The starting design was a 64-residue minibinder set against 5-formyltetrahydrofolate cyclo-ligase from Deinococcus, with three helices and a loop at the interface. Both the structures and the binding outcomes described here were computed, not measured.

Target: MHSMPSLGSAKHDWRKWARSTRKATPDVSEDVIQHLAQWIYDQDIQHVLTYKAFGTEISLERLPKLLPEVSFYVPKAETEPEPHMTIHRWETATQRHPLGMLQPPPGTPEEDPLVLQLVLIPGLAFDQQGYRLGYGMGHYDRFLLSLARDCRLVGVTSDALLVSKLPHEEHDVPVQWIVTEYGLTGTNSGF

Starting binder: MARLNVTLSPEGEKIIKKFQKNYEEFEGKKISLSEAVVEYIKSSKENGLYVDEKEILEELVVPR

Co-folded model of the target and the binder:
Amino acid sequence: MHSMPSLGSAKHDWRKWARSTRKATPDVSEDVIQHLAQWIYDQDIQHVLTYKAFGTEISLERLPKLLPEVSFYVPKAETEPEPHMTIHRWETATQRHPLGMLQPPPGTPEEDPLVLQLVLIPGLAFDQQGYRLGYGMGHYDRFLLSLARDCRLVGVTSDALLVSKLPHEEHDVPVQWIVTEYGLTGTNSGF
Amino acid sequence: MARLNVTLSPEGEKIIKKFQKNYEEFEGKKISLSEAVVEYIKSSKENGLYVDEKEILEELVVPR
Repeated sequence: MHSMPSLGSAKHDWRKWARSTRKATPDVSEDVIQHLAQWIYDQDIQHVLTYKAFGTEISLERLPKLLPEVSFYVPKAETEPEPHMTIHRWETATQRHPLGMLQPPPGTPEEDPLVLQLVLIPGLAFDQQGYRLGYGMGHYDRFLLSLARDCRLVGVTSDALLVSKLPHEEHDVPVQWIVTEYGLTGTNSGF
Repeated sequence: MARLNVTLSPEGEKIIKKFQKNYEEFEGKKISLSEAVVEYIKSSKENGLYVDEKEILEELVVPR
């Protein structure tokens, strides 16, 4: 496992470190799911964008089963006419992409992002200010700008991938909350 | 002509063979292992999973 880069290191070095660290980190998905389910219930949240895990991402597959009265949505990456994200009902994610994740089939109705009260955001790592080390394409960053002002943003990561500070761009949107196997905490940007 | 001449690590080979199987089910046609590498790179970039081919290859090939 590579040593953690210094803050001055390029994002590429940070991503390499994060991918290696994730492979060595125990699967904490069930702990994260339990914390999220309790928090979503306690907050009376009814419309949640989650995701279908790719590779070593924390899997939230069981989360909707614990909250049957909550509406869950999944994103789909679109390439036409330009790269962007659409969202769809969780139940429509029935087609296996060659990369392995389930996604909505072509022609599945889009849902309006303005209904979302909570967005669960994966990433390679997060920092204490709520900035995300993403995979590189910025799909979430652009999508987050289309949400309602009171929509809550939660970064989903393991404690091993929650660092003190990451490099970030001036226009990056930080999350207000981070969930790990130890629970949810507010970020410095959420205060 | 864009051709890849790389040696896959054991983990890289596992990743590409799994993608190949899923791709063949998804598209309904067979592809070679080399074609699967190319399609994996394309699909990964389109889905925002990696910034460029360099990072993808770092995950797939034997380190030098």

Binder helices 1 and 2 gathered F19, N22, Y23, F26, Y40, S43 and N47 around the target's P98 and L99. The following binder loop, L49 to V51, made backbone hydrogen bonds to target R19 and Y135. Helix 3 presented E55, E58 and E59 to a basic target helix bearing H12, R15, R19 and K23.

Each variant was built on the best design so far, the incumbent, and compared with it. Substitutions always refer to the binder.

## Variant 1: V51->A

V51->A strengthened predicted binding and became the incumbent. In the binder loop, valine had rested against target R15 while its backbone hydrogen-bonded to that of target Y135. Alanine kept the bond but gave up the packing, and binder E55 lost its salt bridge to target R19. Those losses do not explain a gain; possibly the loop sat more comfortably without a branch close to its backbone.

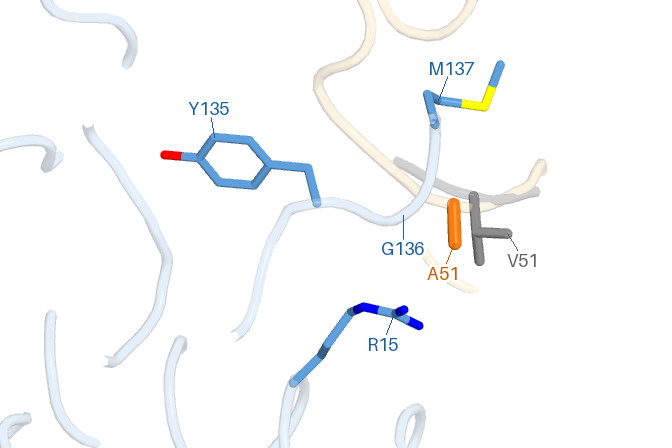
V51->A near target R15, Y135, G136 and M137, with the old side chain gray, the new one orange and target residues blue. In every panel, a dashed line is a polar contact in that particular model; the text follows the consensus of the predictions, so the two can differ.

## Variant 2: F26->Y

Predicted binding was essentially unchanged by F26->Y, which was not kept. The helix 1 ring still lay against target Q95 and P98, and its new hydroxyl came with a hydrogen bond to Q95. Such a bond may do little more than replace one to water.

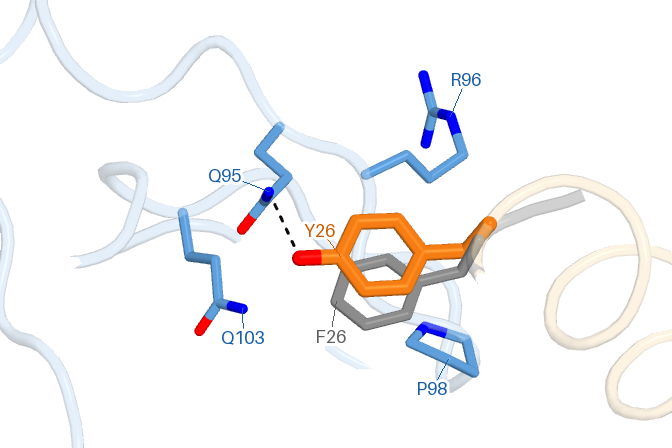
F26->Y with target Q95, R96, P98 and Q103.

## Variant 3: Y50->L

With Y50->L, predicted binding was weaker, so the tyrosine stayed. Its ring had packed against target R19, whereas leucine only grazed target Y135 and M137. Neighbouring binder L49 also lost its backbone hydrogen bond to R19. Gains elsewhere, including the restored salt bridge from binder E55 to R19, did not compensate. A flat ring probably suits the arginine better and helps position the loop.

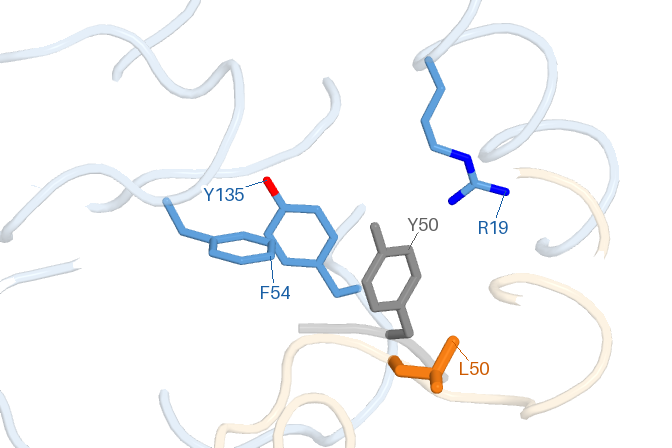
Y50->L beside target R19, F54 and Y135.

## Variant 4: N47->Y

N47->Y left predicted binding about level and was set aside. On helix 2, asparagine had hydrogen-bonded to target H97 and packed against target L99 and M101. Tyrosine retained only the packing. Either the bond contributed little or the larger nonpolar surface offset its loss.

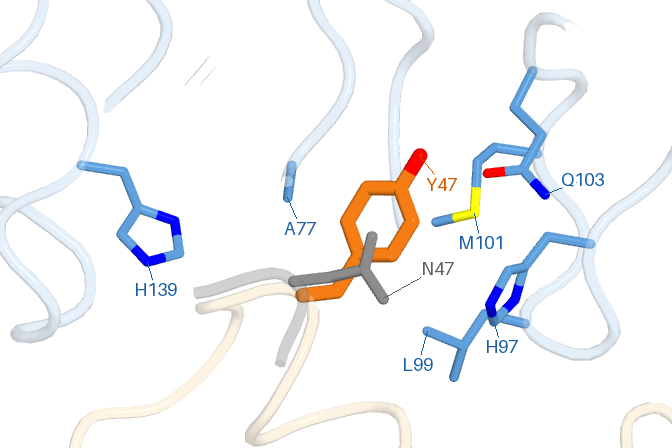
N47->Y among target A77, H97, L99, M101, Q103 and H139.

## Variant 5: F19->W

Predicted binding became much weaker with F19->W, and it was discarded. Phenylalanine on helix 1 had pressed against target P98 and L99. The tryptophan variant could not be placed reliably on the target, so its contacts are unknown. The larger indole may have crowded this patch or disturbed the binder's own helix packing.

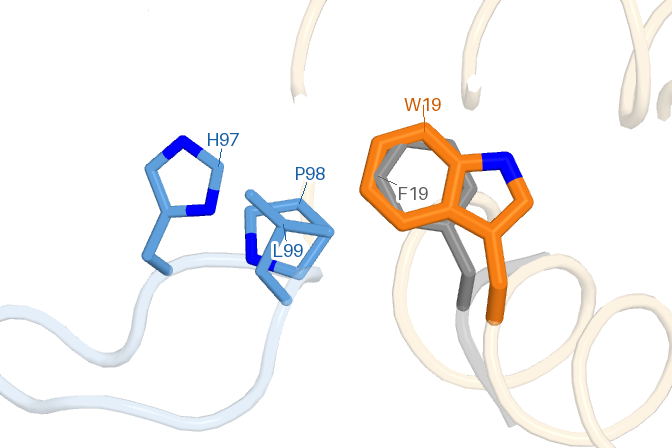
F19->W at target H97, P98 and L99.

## Variant 6: E59->D

E59->D made no real difference to predicted binding, and the incumbent stood. The helix 3 glutamate had lain against target R19 and formed a salt bridge with target K23. Aspartate, one methylene shorter, hardly reached either, suggesting that those close contacts contributed little.

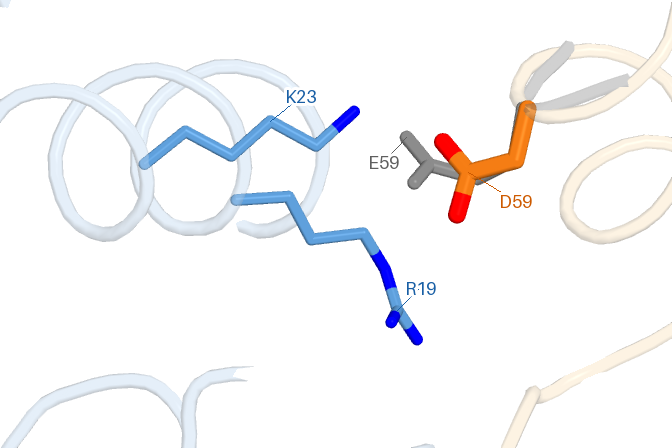
E59->D opposite target R19 and K23.

## Variant 7: L49->Y

L49->Y gave stronger predicted binding and joined A51 in the incumbent. Leucine in the binder loop had packed against target F54 and made a backbone hydrogen bond to target R19. Tyrosine preserved both and extended to target L99, M101 and Y135. Binder E55 regained its salt bridge to R19, while binder N47 lost contact with M101. The ring appears to have filled a largely nonpolar space that leucine only partly occupied.

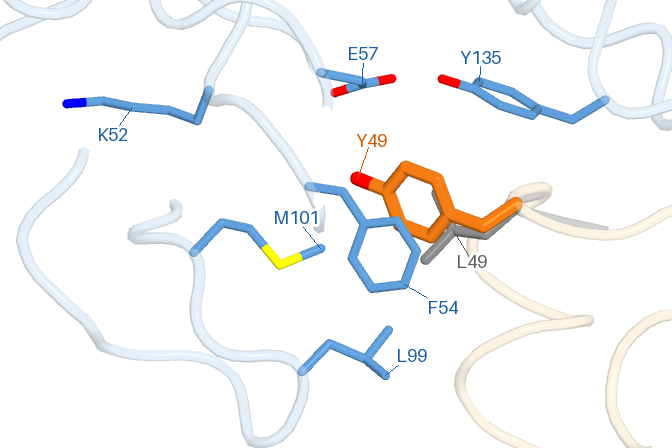
L49->Y surrounded by target K52, F54, E57, L99, M101 and Y135.

## Variant 8: E55->W

After E55->W, predicted binding was far weaker, and the substitution was dropped. From helix 3, glutamate had hydrogen-bonded to target H12 and formed salt bridges with target R15 and R19. Tryptophan merely leaned on R15. Binder Y49 and Y50 also lost their hold on R19, although binder E59 gained a salt bridge to it. A bulky, neutral ring probably both removed the charge pairing and unsettled the adjoining loop.

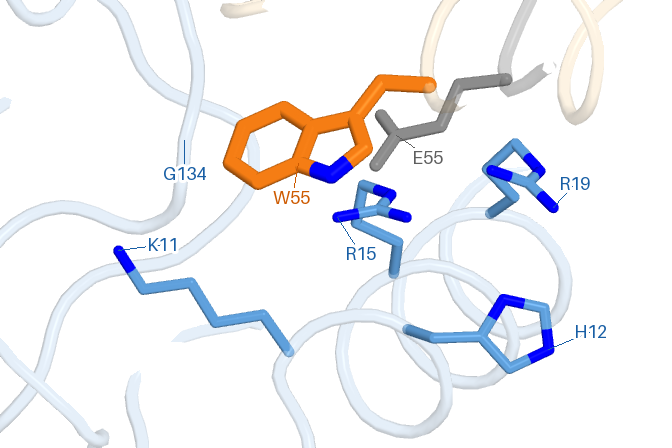
E55->W with target K11, H12, R15, R19 and G134.

## Variant 9: Y49->D

Y49->D weakened predicted binding, leaving tyrosine in place. Aspartate touched target Y135 but no longer packed against F54, L99 or M101, and the backbone hydrogen bond to target R19 disappeared. So did the bonds from binder N47 to target H97 and from binder A51 to target Y135. A short, charged side chain seems poorly suited to this space, and the order of tyrosine, leucine, then aspartate fits a preference for nonpolar bulk.

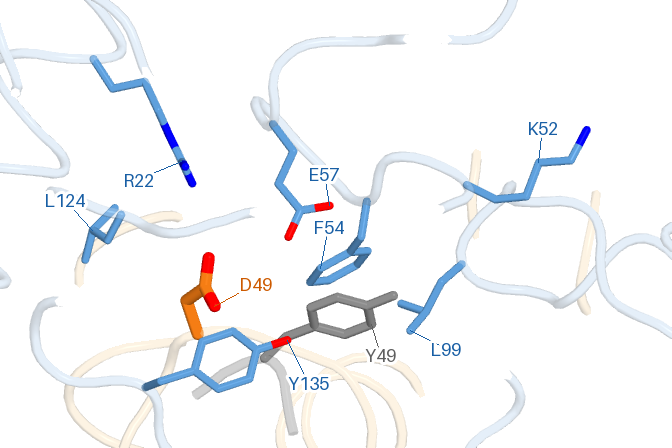
Y49->D amid target R22, K52, F54, E57, L99, L124 and Y135.

## Variant 10: E55->D

Predicted binding was weaker for E55->D, so glutamate remained. Aspartate still hydrogen-bonded to target H12, but lost the packing against H12 and R15 and the salt bridges to target R15 and R19. Since the charge was conserved, reach probably matters here. Together with the tryptophan result, this points to a need for a long, acidic side chain.

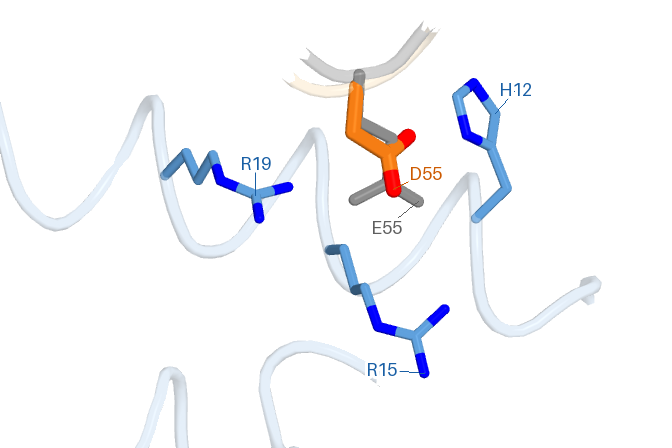
E55->D facing target H12, R15 and R19.

## Variant 11: A51->Y

A51->Y neither raised nor lowered predicted binding appreciably and was not adopted. Like the incumbent's alanine, tyrosine touched target G136 and kept the backbone hydrogen bond to target Y135. It added packing against target R15, while binder K54 lost contact with target H12. Because a large ring was tolerated, size alone is unlikely to explain alanine's advantage over valine.

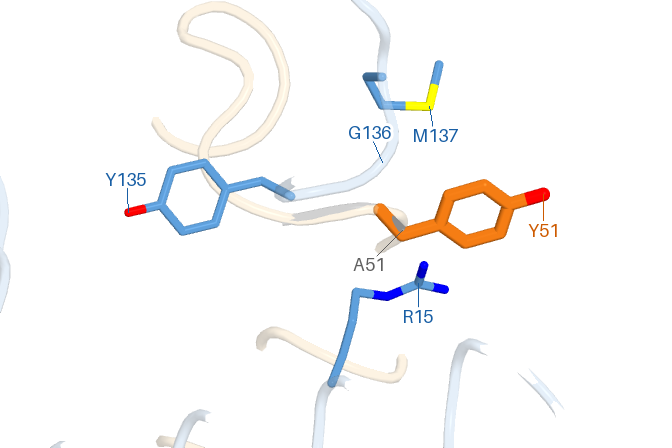
A51->Y next to target R15, Y135, G136 and M137.

## Variant 12: A51->T

A51->T resulted in weaker predicted binding, and alanine was retained. Threonine still touched target G136, but the backbone hydrogen bond to target Y135 was gone, as was the packing of binder E55 against target R15. Threonine and valine both branch at the beta carbon, unlike alanine and tyrosine. That branching may hinder the loop's fit, although valine had managed to keep the bond.

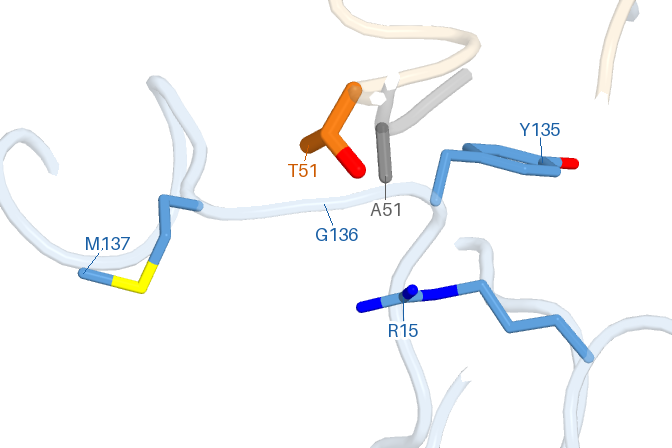
A51->T alongside target R15, Y135, G136 and M137.

## Variant 13: S44->A

Predicted binding was stronger with S44->A, which was carried forward with Y49 and A51. Both serine and alanine on helix 2 only brushed target L99, so direct contacts offer little explanation. Farther away, binder E11 gained a salt bridge to target K23. Alanine favors helices more than serine does and may have steadied this part of the binder.

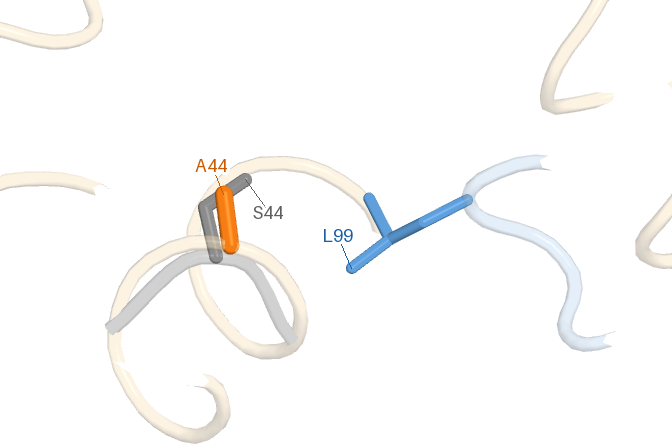
S44->A near target L99.

## Variant 14: K54->L

K54->L had little effect on predicted binding and was not taken up. The helix 3 lysine had packed against target H12, and leucine scarcely made contact. Neither that packing nor the positive charge appeared important.

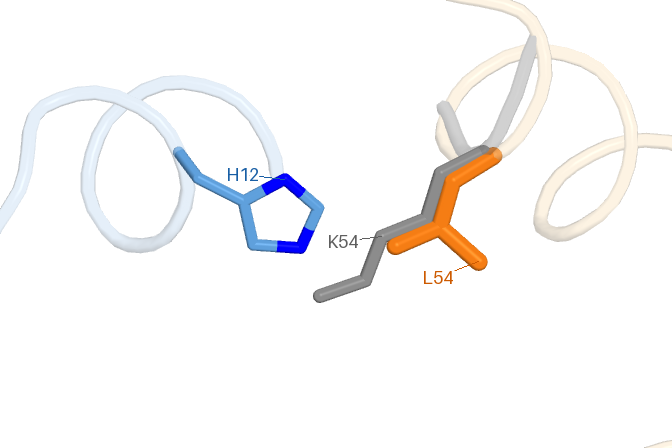
K54->L beside target H12.

## Variant 15: E59->D

Tried on the updated incumbent, E59->D again left predicted binding about the same, and glutamate stayed. This time aspartate kept the salt bridge to target K23 while losing the packing against target R19. Similar outcomes with and without that bridge suggest that the exact reach of this acid mattered little.

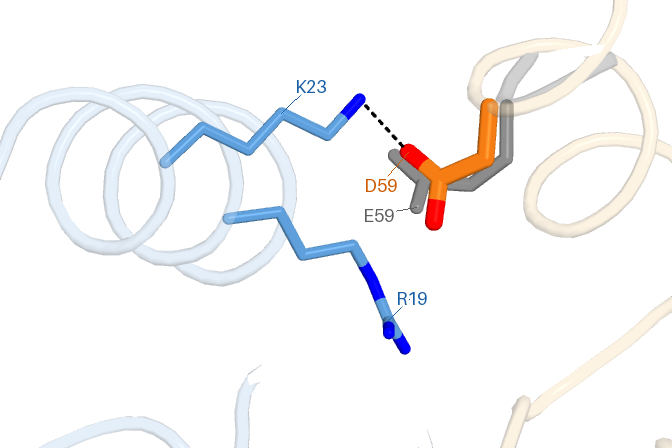
E59->D with target R19 and K23.

## The resulting design

The best design overall combined S44->A + L49->Y + V51->A. Its predicted binding was much stronger than that of the starting design, and its interface was modelled with confidence.

Final binder: MARLNVTLSPEGEKIIKKFQKNYEEFEGKKISLSEAVVEYIKSAKENGYYADEKEILEELVVPR

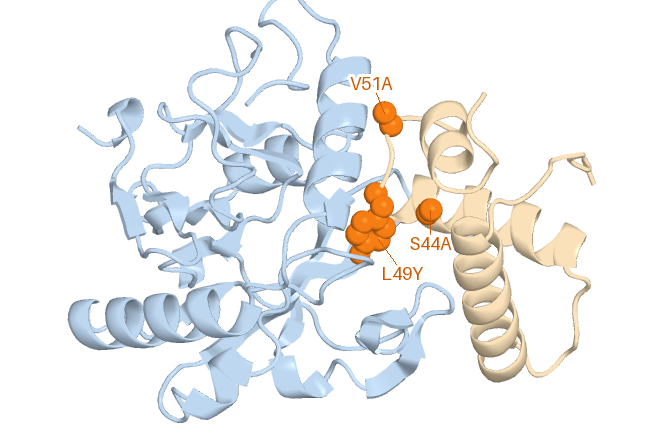
The whole final complex, with the target pale blue, the binder pale orange and side chains that differ from the start shown as orange spheres.

## What this target wants

The predictions favor a binder that covers nonpolar patches while pairing acids with the target's basic helix. Against target P98 and L99, they favor phenylalanine over tryptophan at binder position 19, with alanine nearby at 44. In the loop, they favor tyrosine at 49 to span target F54, L99 and M101, and tyrosine at 50 against target R19. Position 51 does best with no beta branch, as in alanine or tyrosine, and with its backbone bonded to target Y135. At 55, they favor a full-length glutamate reaching target H12, R15 and R19.

Binder positions 26, 47, 54 and 59 tolerated the replacements tried, without predicted benefit. The choices to avoid, according to these predictions, are tryptophan at 19, aspartate at 49, leucine at 50, valine or threonine at 51, and either a shortened acid or a bulky neutral ring at 55.